# Mutating a minibinder against a DUF5615 family PIN-like protein

The target is a DUF5615 family PIN-like protein from the Patescibacteria group.

Target sequence: MKFLFDENIGWRVVEFFKMQDYDIKSALDELRGESDKKILKIAYQEKRIIVTLDKDFCSFIFKDFIHCHGVILLRLSNESQENIINALKNVLENTGDELHGSFLVVNDDNVRIRKI

Starting binder: MEEIRELVRSLLQQHGVDVSDDELEDVVLERAGAIRGDEPAFEETFIDPRGRRTTIRVERNSPFWQALRAALAAQ

Backbone model:
Amino acid sequence: MKFLFDENIGWRVVEFFKMQDYDIKSALDELRGESDKKILKIAYQEKRIIVTLDKDFCSFIFKDFIHCHGVILLRLSNESQENIINALKNVLENTGDELHGSFLVVNDDNVRIRKI
Amino acid sequence: MEEIRELVRSLLQQHGVDVSDDELEDVVLERAGAIRGDEPAFEETFIDPRGRRTTIRVERNSPFWQALRAALAAQ
């Protein structure tokens, strides 16, 4: 399973999951300055699930109907890199088989899974 | 927009799901997308802090779907 972490996902998060042998493309490292719609296009072409903190991705999928293989939207009150790592670990462990073809919203207390 | 929020919140409450006002905006957007995309249904699973799963499925042309479509068309 392949991922694209958008540019507001910090390097420590990217490094942690790369060390766990996840296939991650980092927009911070490789796509700096690119528009969100360009990021969506690249993620679709490369069959990557997008990980983002930007709620505008909800509009891109459900209002603009832009194609994707899946999205994990993190809506966390604590956006420290450590908390993002913990939230993503939990999502991958508990809902990993539901990620493809789904839009996940991860809040502090709950998770929503919307099939695309 | 207030009518649309009330419709969606009522559906969630009928299934025992409570969401913040901020999360409600996202859920409304998702539901509107399904209607504008003319999907056969929308289905969403809510997982609470205890891991309890609640799945809400609304079929195209159900009473809720028709009410939401009408409210969206009135905007």

All structures and changes in binding here are predicted, not measured.

## R36E and F42W

Binder loop residue R36 rests against target F65, while F42, on strand 1, grazes target R114. Versus the starting binder, this design probably binds more strongly. E36 forms a salt bridge with target K63, and W42 makes no lasting contact. The charge reversal plausibly helps, though it isn't tested alone. Both mutations carry forward into the running best.

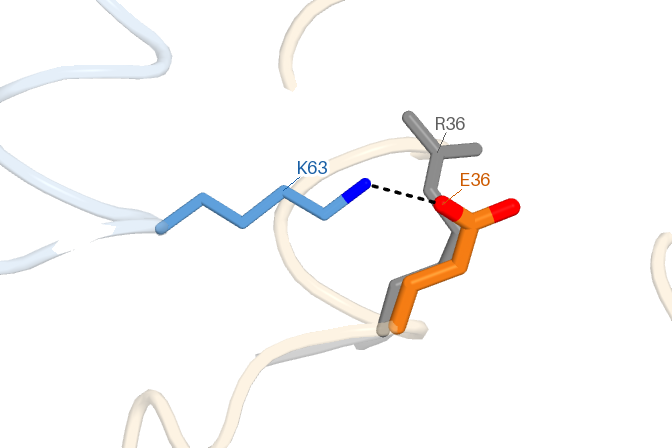
R36E near target K63, with the old side chain gray, the new one orange and target residues blue. Dashes in these pictures mark polar contacts in a single prediction; the discussion ignores those that don't recur across predictions.

## E23R and F46L

E23, on binder helix 2, touches target N107, hydrogen-bonds to N110 and pairs with R112. Strand residue F46 also leans on that arginine. With these mutations, predicted binding is far worse than the running best's. No reliable bound arrangement emerges, perhaps because R23 repels R112.

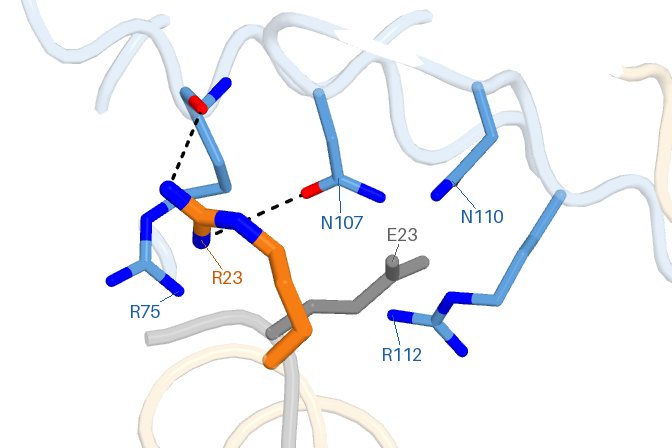
E23R with target R75, N107, N110 and R112.

## V27L and D48E

Helix residue V27 sits against target R112, and strand residue D48 brushes target D109 and N110. Here, computed binding is weaker than the running best's. Both replacements keep similar contacts, but binder D18 loses its backbone hydrogen bond to N110, and binder E39 its salt bridge to target R114. Longer side chains may disturb the fit.

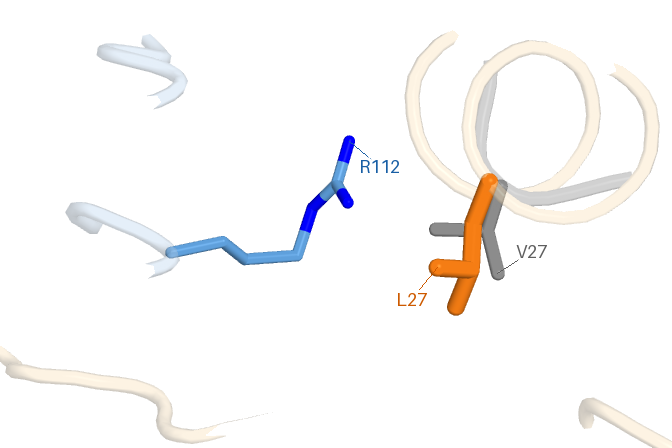
V27L beside target R112.

## D18Y and E44W

D18 makes that backbone bond from a loop, while strand residue E44 lies against target R112 and R114, pairing with the former. This design is probably a much weaker binder than the running best. Y18 disengages, and W44 touches R112 without balancing its charge, so lost polar bonds are a likely cost.

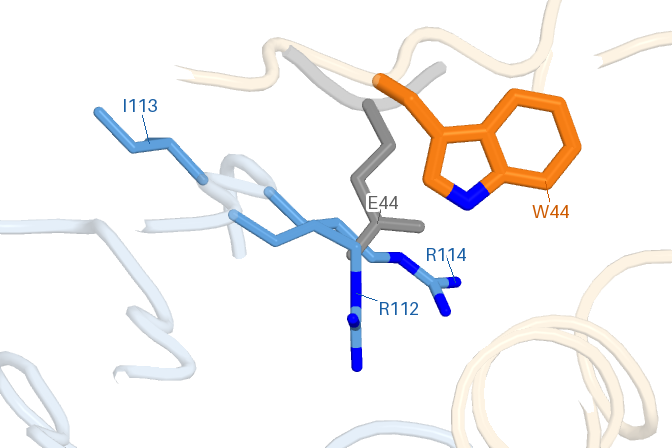
E44W with target R112, I113 and R114.

## L29F and D48H

Helix residue L29 just reaches target K55, and D48 skims target D109 and N110. With both replaced, the target is predicted to be engaged less well. F29 settles against K55, but H48 loses touch, and binder D18 and E23 give up contacts around target N107 and N110, possibly outweighing the gain.

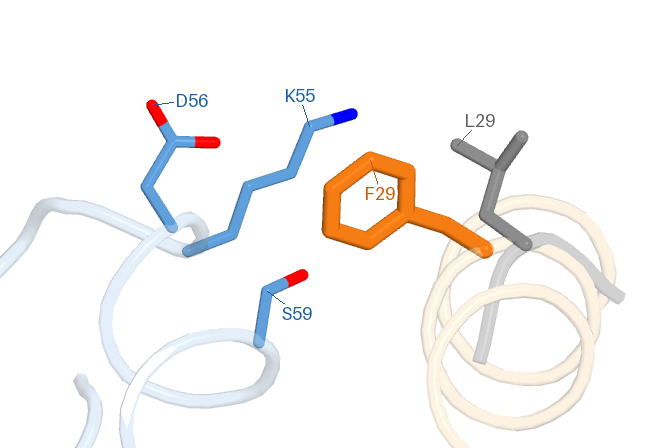
L29F with target K55, D56 and S59.

## S20D and I47A

Binder loop residue S20 grazes target D109. Strand residue I47 bonds backbone to backbone with target V111 and nestles against I113. Modelled binding for this pair falls far below the running best's. A47 keeps only the backbone bond, and D20 puts acid beside acid. Repulsion and alanine's poorer strand preference could both contribute.

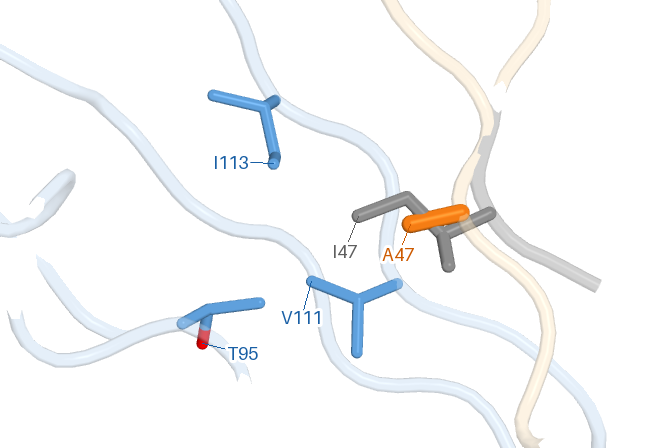
I47A with target T95, V111 and I113.

## E30I and F46Y

Helix residue E30 touches target C58 and pairs with R112, which binder F46 also contacts. Versus the running best, this design probably binds much more weakly. Y46 stays on R112, and I30 reaches target C58, F62 and R114, with a backbone hydrogen bond to the last. Those gains may not repay the missing salt bridge.

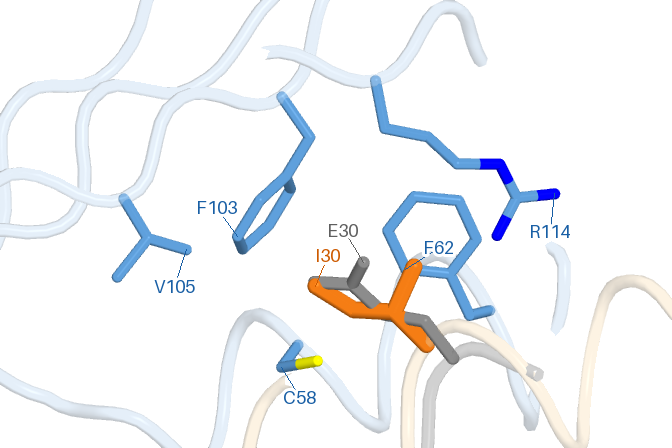
E30I with target C58, F62, F103, V105 and R114.

## E30F and R31M

E30 pairs with target R112, while its helix neighbor R31 sits near the like-charged target R114. With these mutations, predicted engagement is worse than the running best's. M31 removes that repulsion, and F30 spreads over target C58, F62, F103, V105 and R114. However, binder positions 30 and 23 both lose their R112 salt bridges, which seem to matter more.

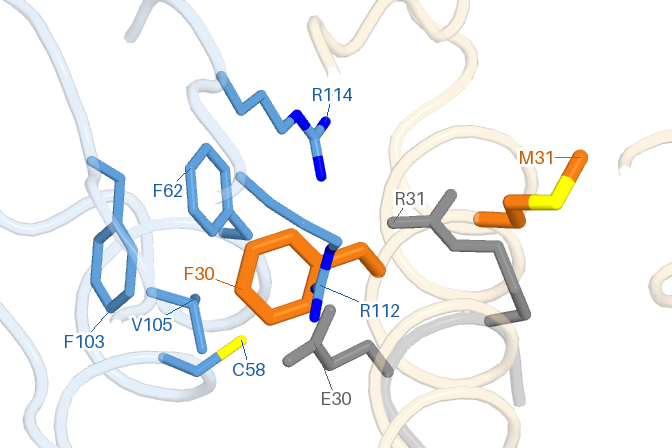
E30F and R31M with target C58, F62, F103, V105, R112 and R114.

## E23Q and T45Y

E23 links target N107, N110 and R112, and strand residue T45 shares a backbone bond with target I113. Computed binding here is far weaker than the running best's. Y45 keeps that bond and adds side-chain contact. Q23 still hydrogen-bonds to N110 but cannot form a salt bridge, suggesting that the charge matters.

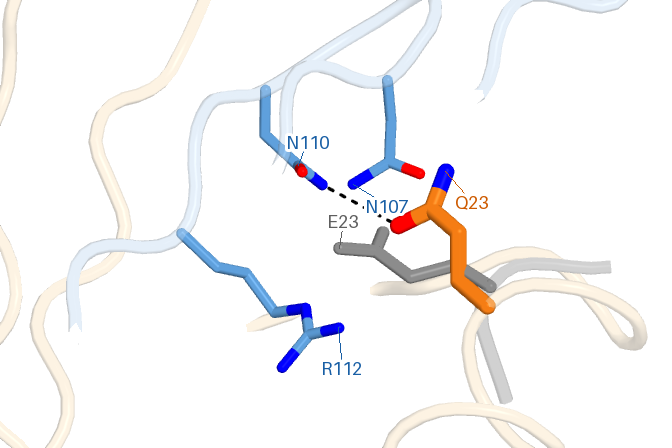
E23Q with target N107, N110 and R112.

## E23T and F46D

Binder E23 and F46 meet target R112 through charge and packing, respectively. This design is probably a far weaker binder than the running best. Its placement is too uncertain to read contacts from, but losing both the acid at 23 and the ring at 46 could leave R112 poorly held.

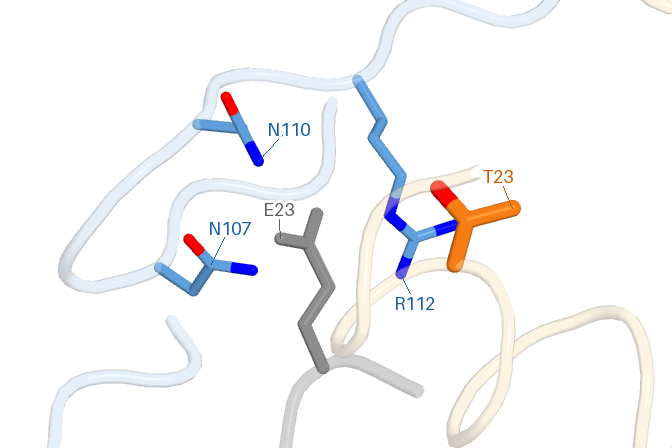
E23T overlaid on the earlier pose, with target N107, N110 and R112.

## V27I and E39H

V27 touches target R112, and loop residue E39 pairs with target R114. With both mutated, the target is expected to be engaged about as well as before. I27 keeps the R112 contact, while H39 trades its salt bridge for contact with target F65, so that bridge looks dispensable. The running best stays unchanged.

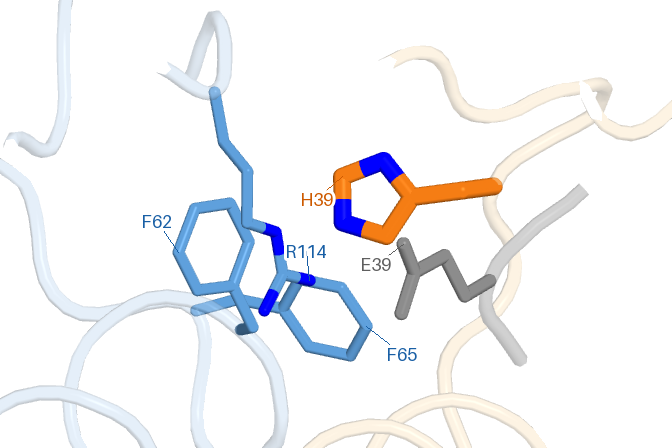
E39H with target F62, F65 and R114.

## E30Q and I47W

E30 meets target C58 and R112, while I47 lies along target V111 and I113. Predicted binding for this pair is far below the running best's, with no dependable docking. Glutamine removes a charge and tryptophan may crowd the paired strands, but their effects can't be separated.

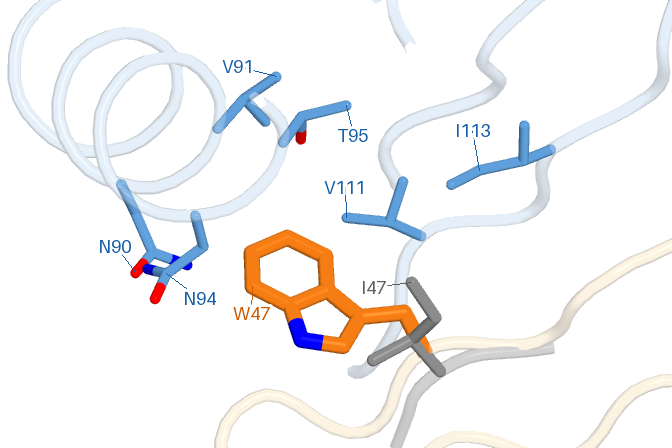
I47W with target N90, V91, N94, T95, V111 and I113.

## E23Q and E36R

Binder E23 and E36 form salt bridges with target R112 and K63, respectively. Versus the running best, this design probably binds far more weakly. Q23 hydrogen-bonds to target N107 and N110, and the restored R36 finds no stable partner. Neutral hydrogen bonds apparently can't replace the charge pairs.

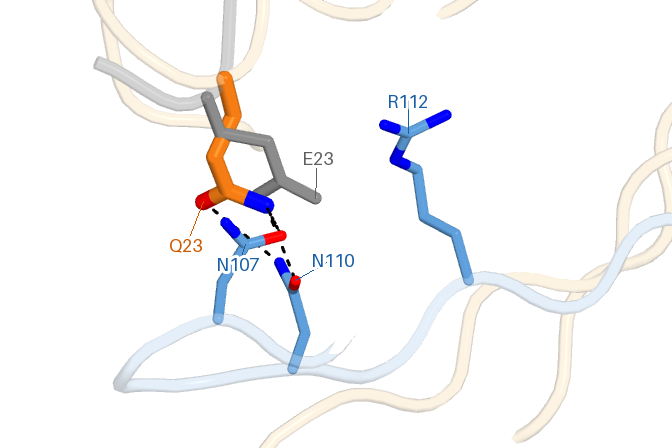
E23Q beside target N107, N110 and R112.

## D26Y and E44D

Helix residue D26 pairs with target R75, and E44 spans target R112 and R114. With these mutations, modelled engagement is much worse. Y26 contacts target K55, L73 and R75, swapping the salt bridge for a hydrogen bond. The shorter D44 still pairs with R112 but misses R114, and binder E23 lets go of target N110. Any of these losses could be responsible.

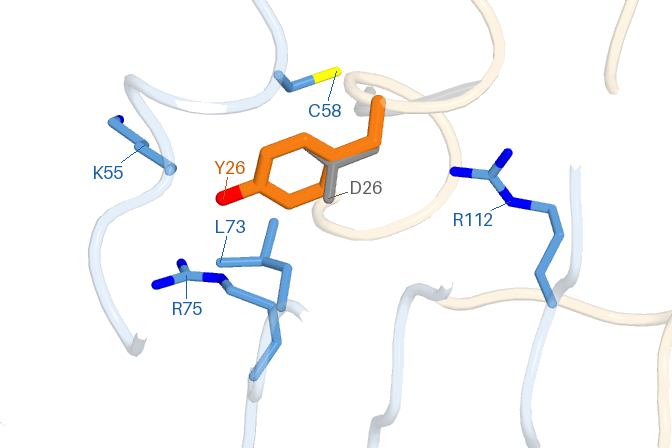
D26Y with target K55, C58, L73, R75 and R112.

## E30Y and E44Y

Binder E30 and E44 both form salt bridges with target R112. Here, computed binding is far weaker than the running best's. The complex has no trustworthy geometry, plausibly because bulky neutral rings replace the acids around that arginine.

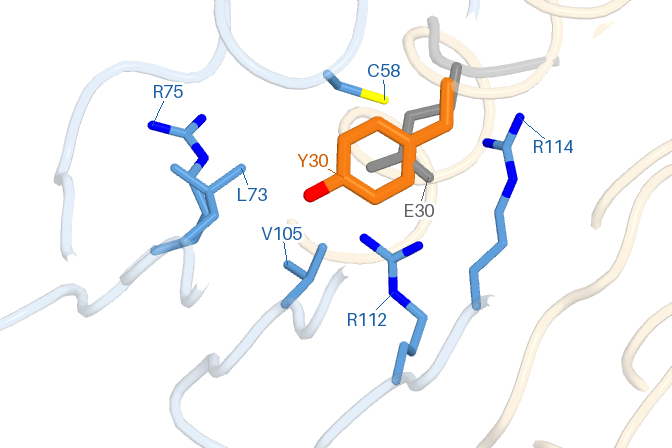
E30Y overlaid on the earlier pose, with target C58, L73, R75, V105, R112 and R114.

## E23L and E30W

E23 and E30 pair with target R112 from helix 2. This design is probably a much weaker binder than the running best. L23 touches target N110 and R112, and W30 covers target C58, F62, F103, R112 and R114. Hydrophobic coverage again seems a poor substitute for charge.

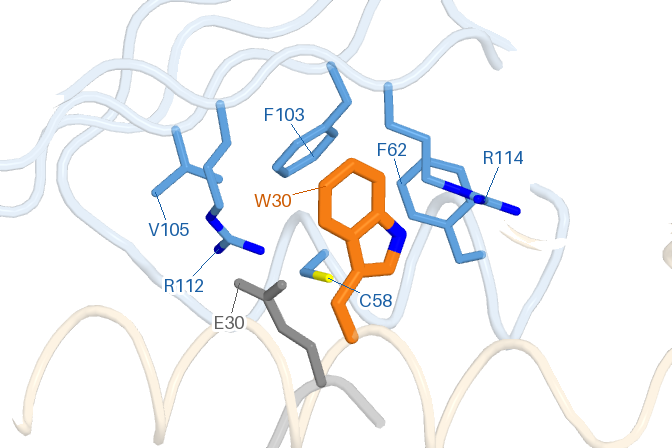
E30W with target C58, F62, F103, V105, R112 and R114.

## V27S and E30Y

V27 rests on target R112, and E30 pairs with it. With both replaced, predicted engagement is worse than the running best's. The binder shifts: S27 only skims target R114, Y30 lies against target F62 and R114, and binder E23 loses its hydrogen bond to target N110. A looser hold on R112 may permit the slide.

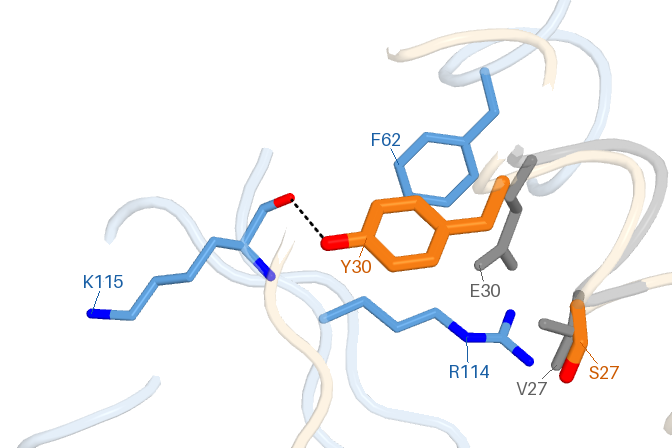
E30Y and V27S with target F62, R114 and K115.

## V27E and E43Q

V27 offers target R112 a nonpolar surface, while strand residue E43 brushes target I113 and R114. Modelled binding for this pair is far weaker than the running best's. Yet Q43 keeps its light contacts and E27 gains a salt bridge to R112. The contacts don't clearly explain the drop, though the new acid may repel nearby binder glutamates.

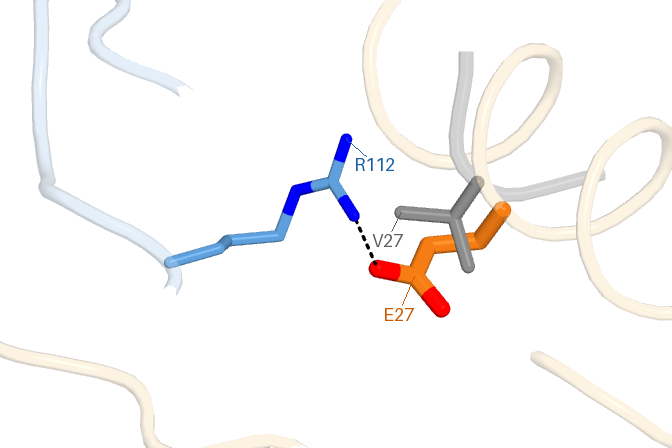
V27E beside target R112.

## R5M and I47V

R5, on binder helix 1, has no lasting target contact, while I47 bonds to target V111 and touches I113. Versus the running best, this design is probably the stronger binder. M5 stays off the interface, V47 keeps only the backbone bond, and binder I35 now meets target K63. Valine suits strands, but the contacts don't explain the gain or show which mutation supplies it. Both are kept.

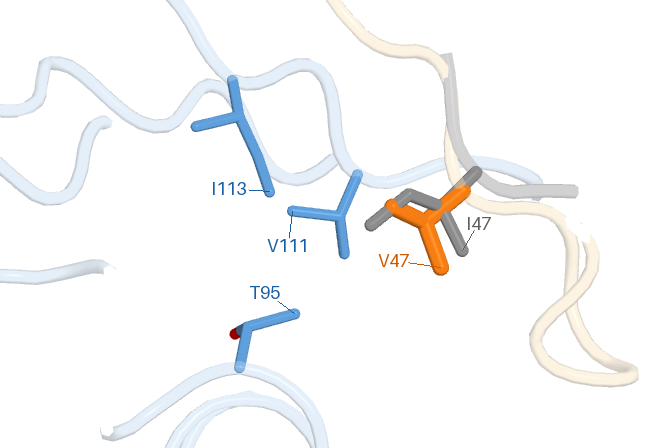
I47V with target T95, V111 and I113.

## What the predictions favor

The best design carries R5M, R36E, F42W and I47V, and is predicted to bind far better than the starting binder, with a confidently modelled interface.

Final binder: MEEIMELVRSLLQQHGVDVSDDELEDVVLERAGAIEGDEPAWEETFVDPRGRRTTIRVERNSPFWQALRAALAAQ

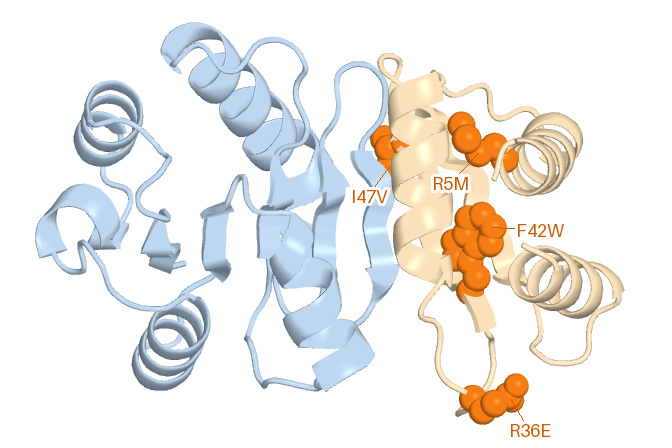
The final complex, with the target pale blue, the binder pale orange and changed side chains as orange spheres.

Mutations always come in pairs here, so single-position preferences are inferences. The predictions favor surrounding target R112 with glutamates at binder positions 23, 30 and 44, supported by valine or isoleucine at 27 and phenylalanine at 46. Every design that replaces one of those glutamates fares worse.

Binder T45 and V47 pair backbone to backbone with target I113 and V111, and a modest, beta-branched side chain seems to suit 47. Around this core, binder D26 pairs with target R75, and binder R53 with target E98. Glutamate at 36 appears in both improved designs, although I35 supplies the final contact with target K63.

The predictions argue against trading salt bridges to R112 for hydrophobic bulk, adding an acid at 27 or beside target D109, and disturbing the hydrogen bonds to target N110, a loss common among the weaker designs.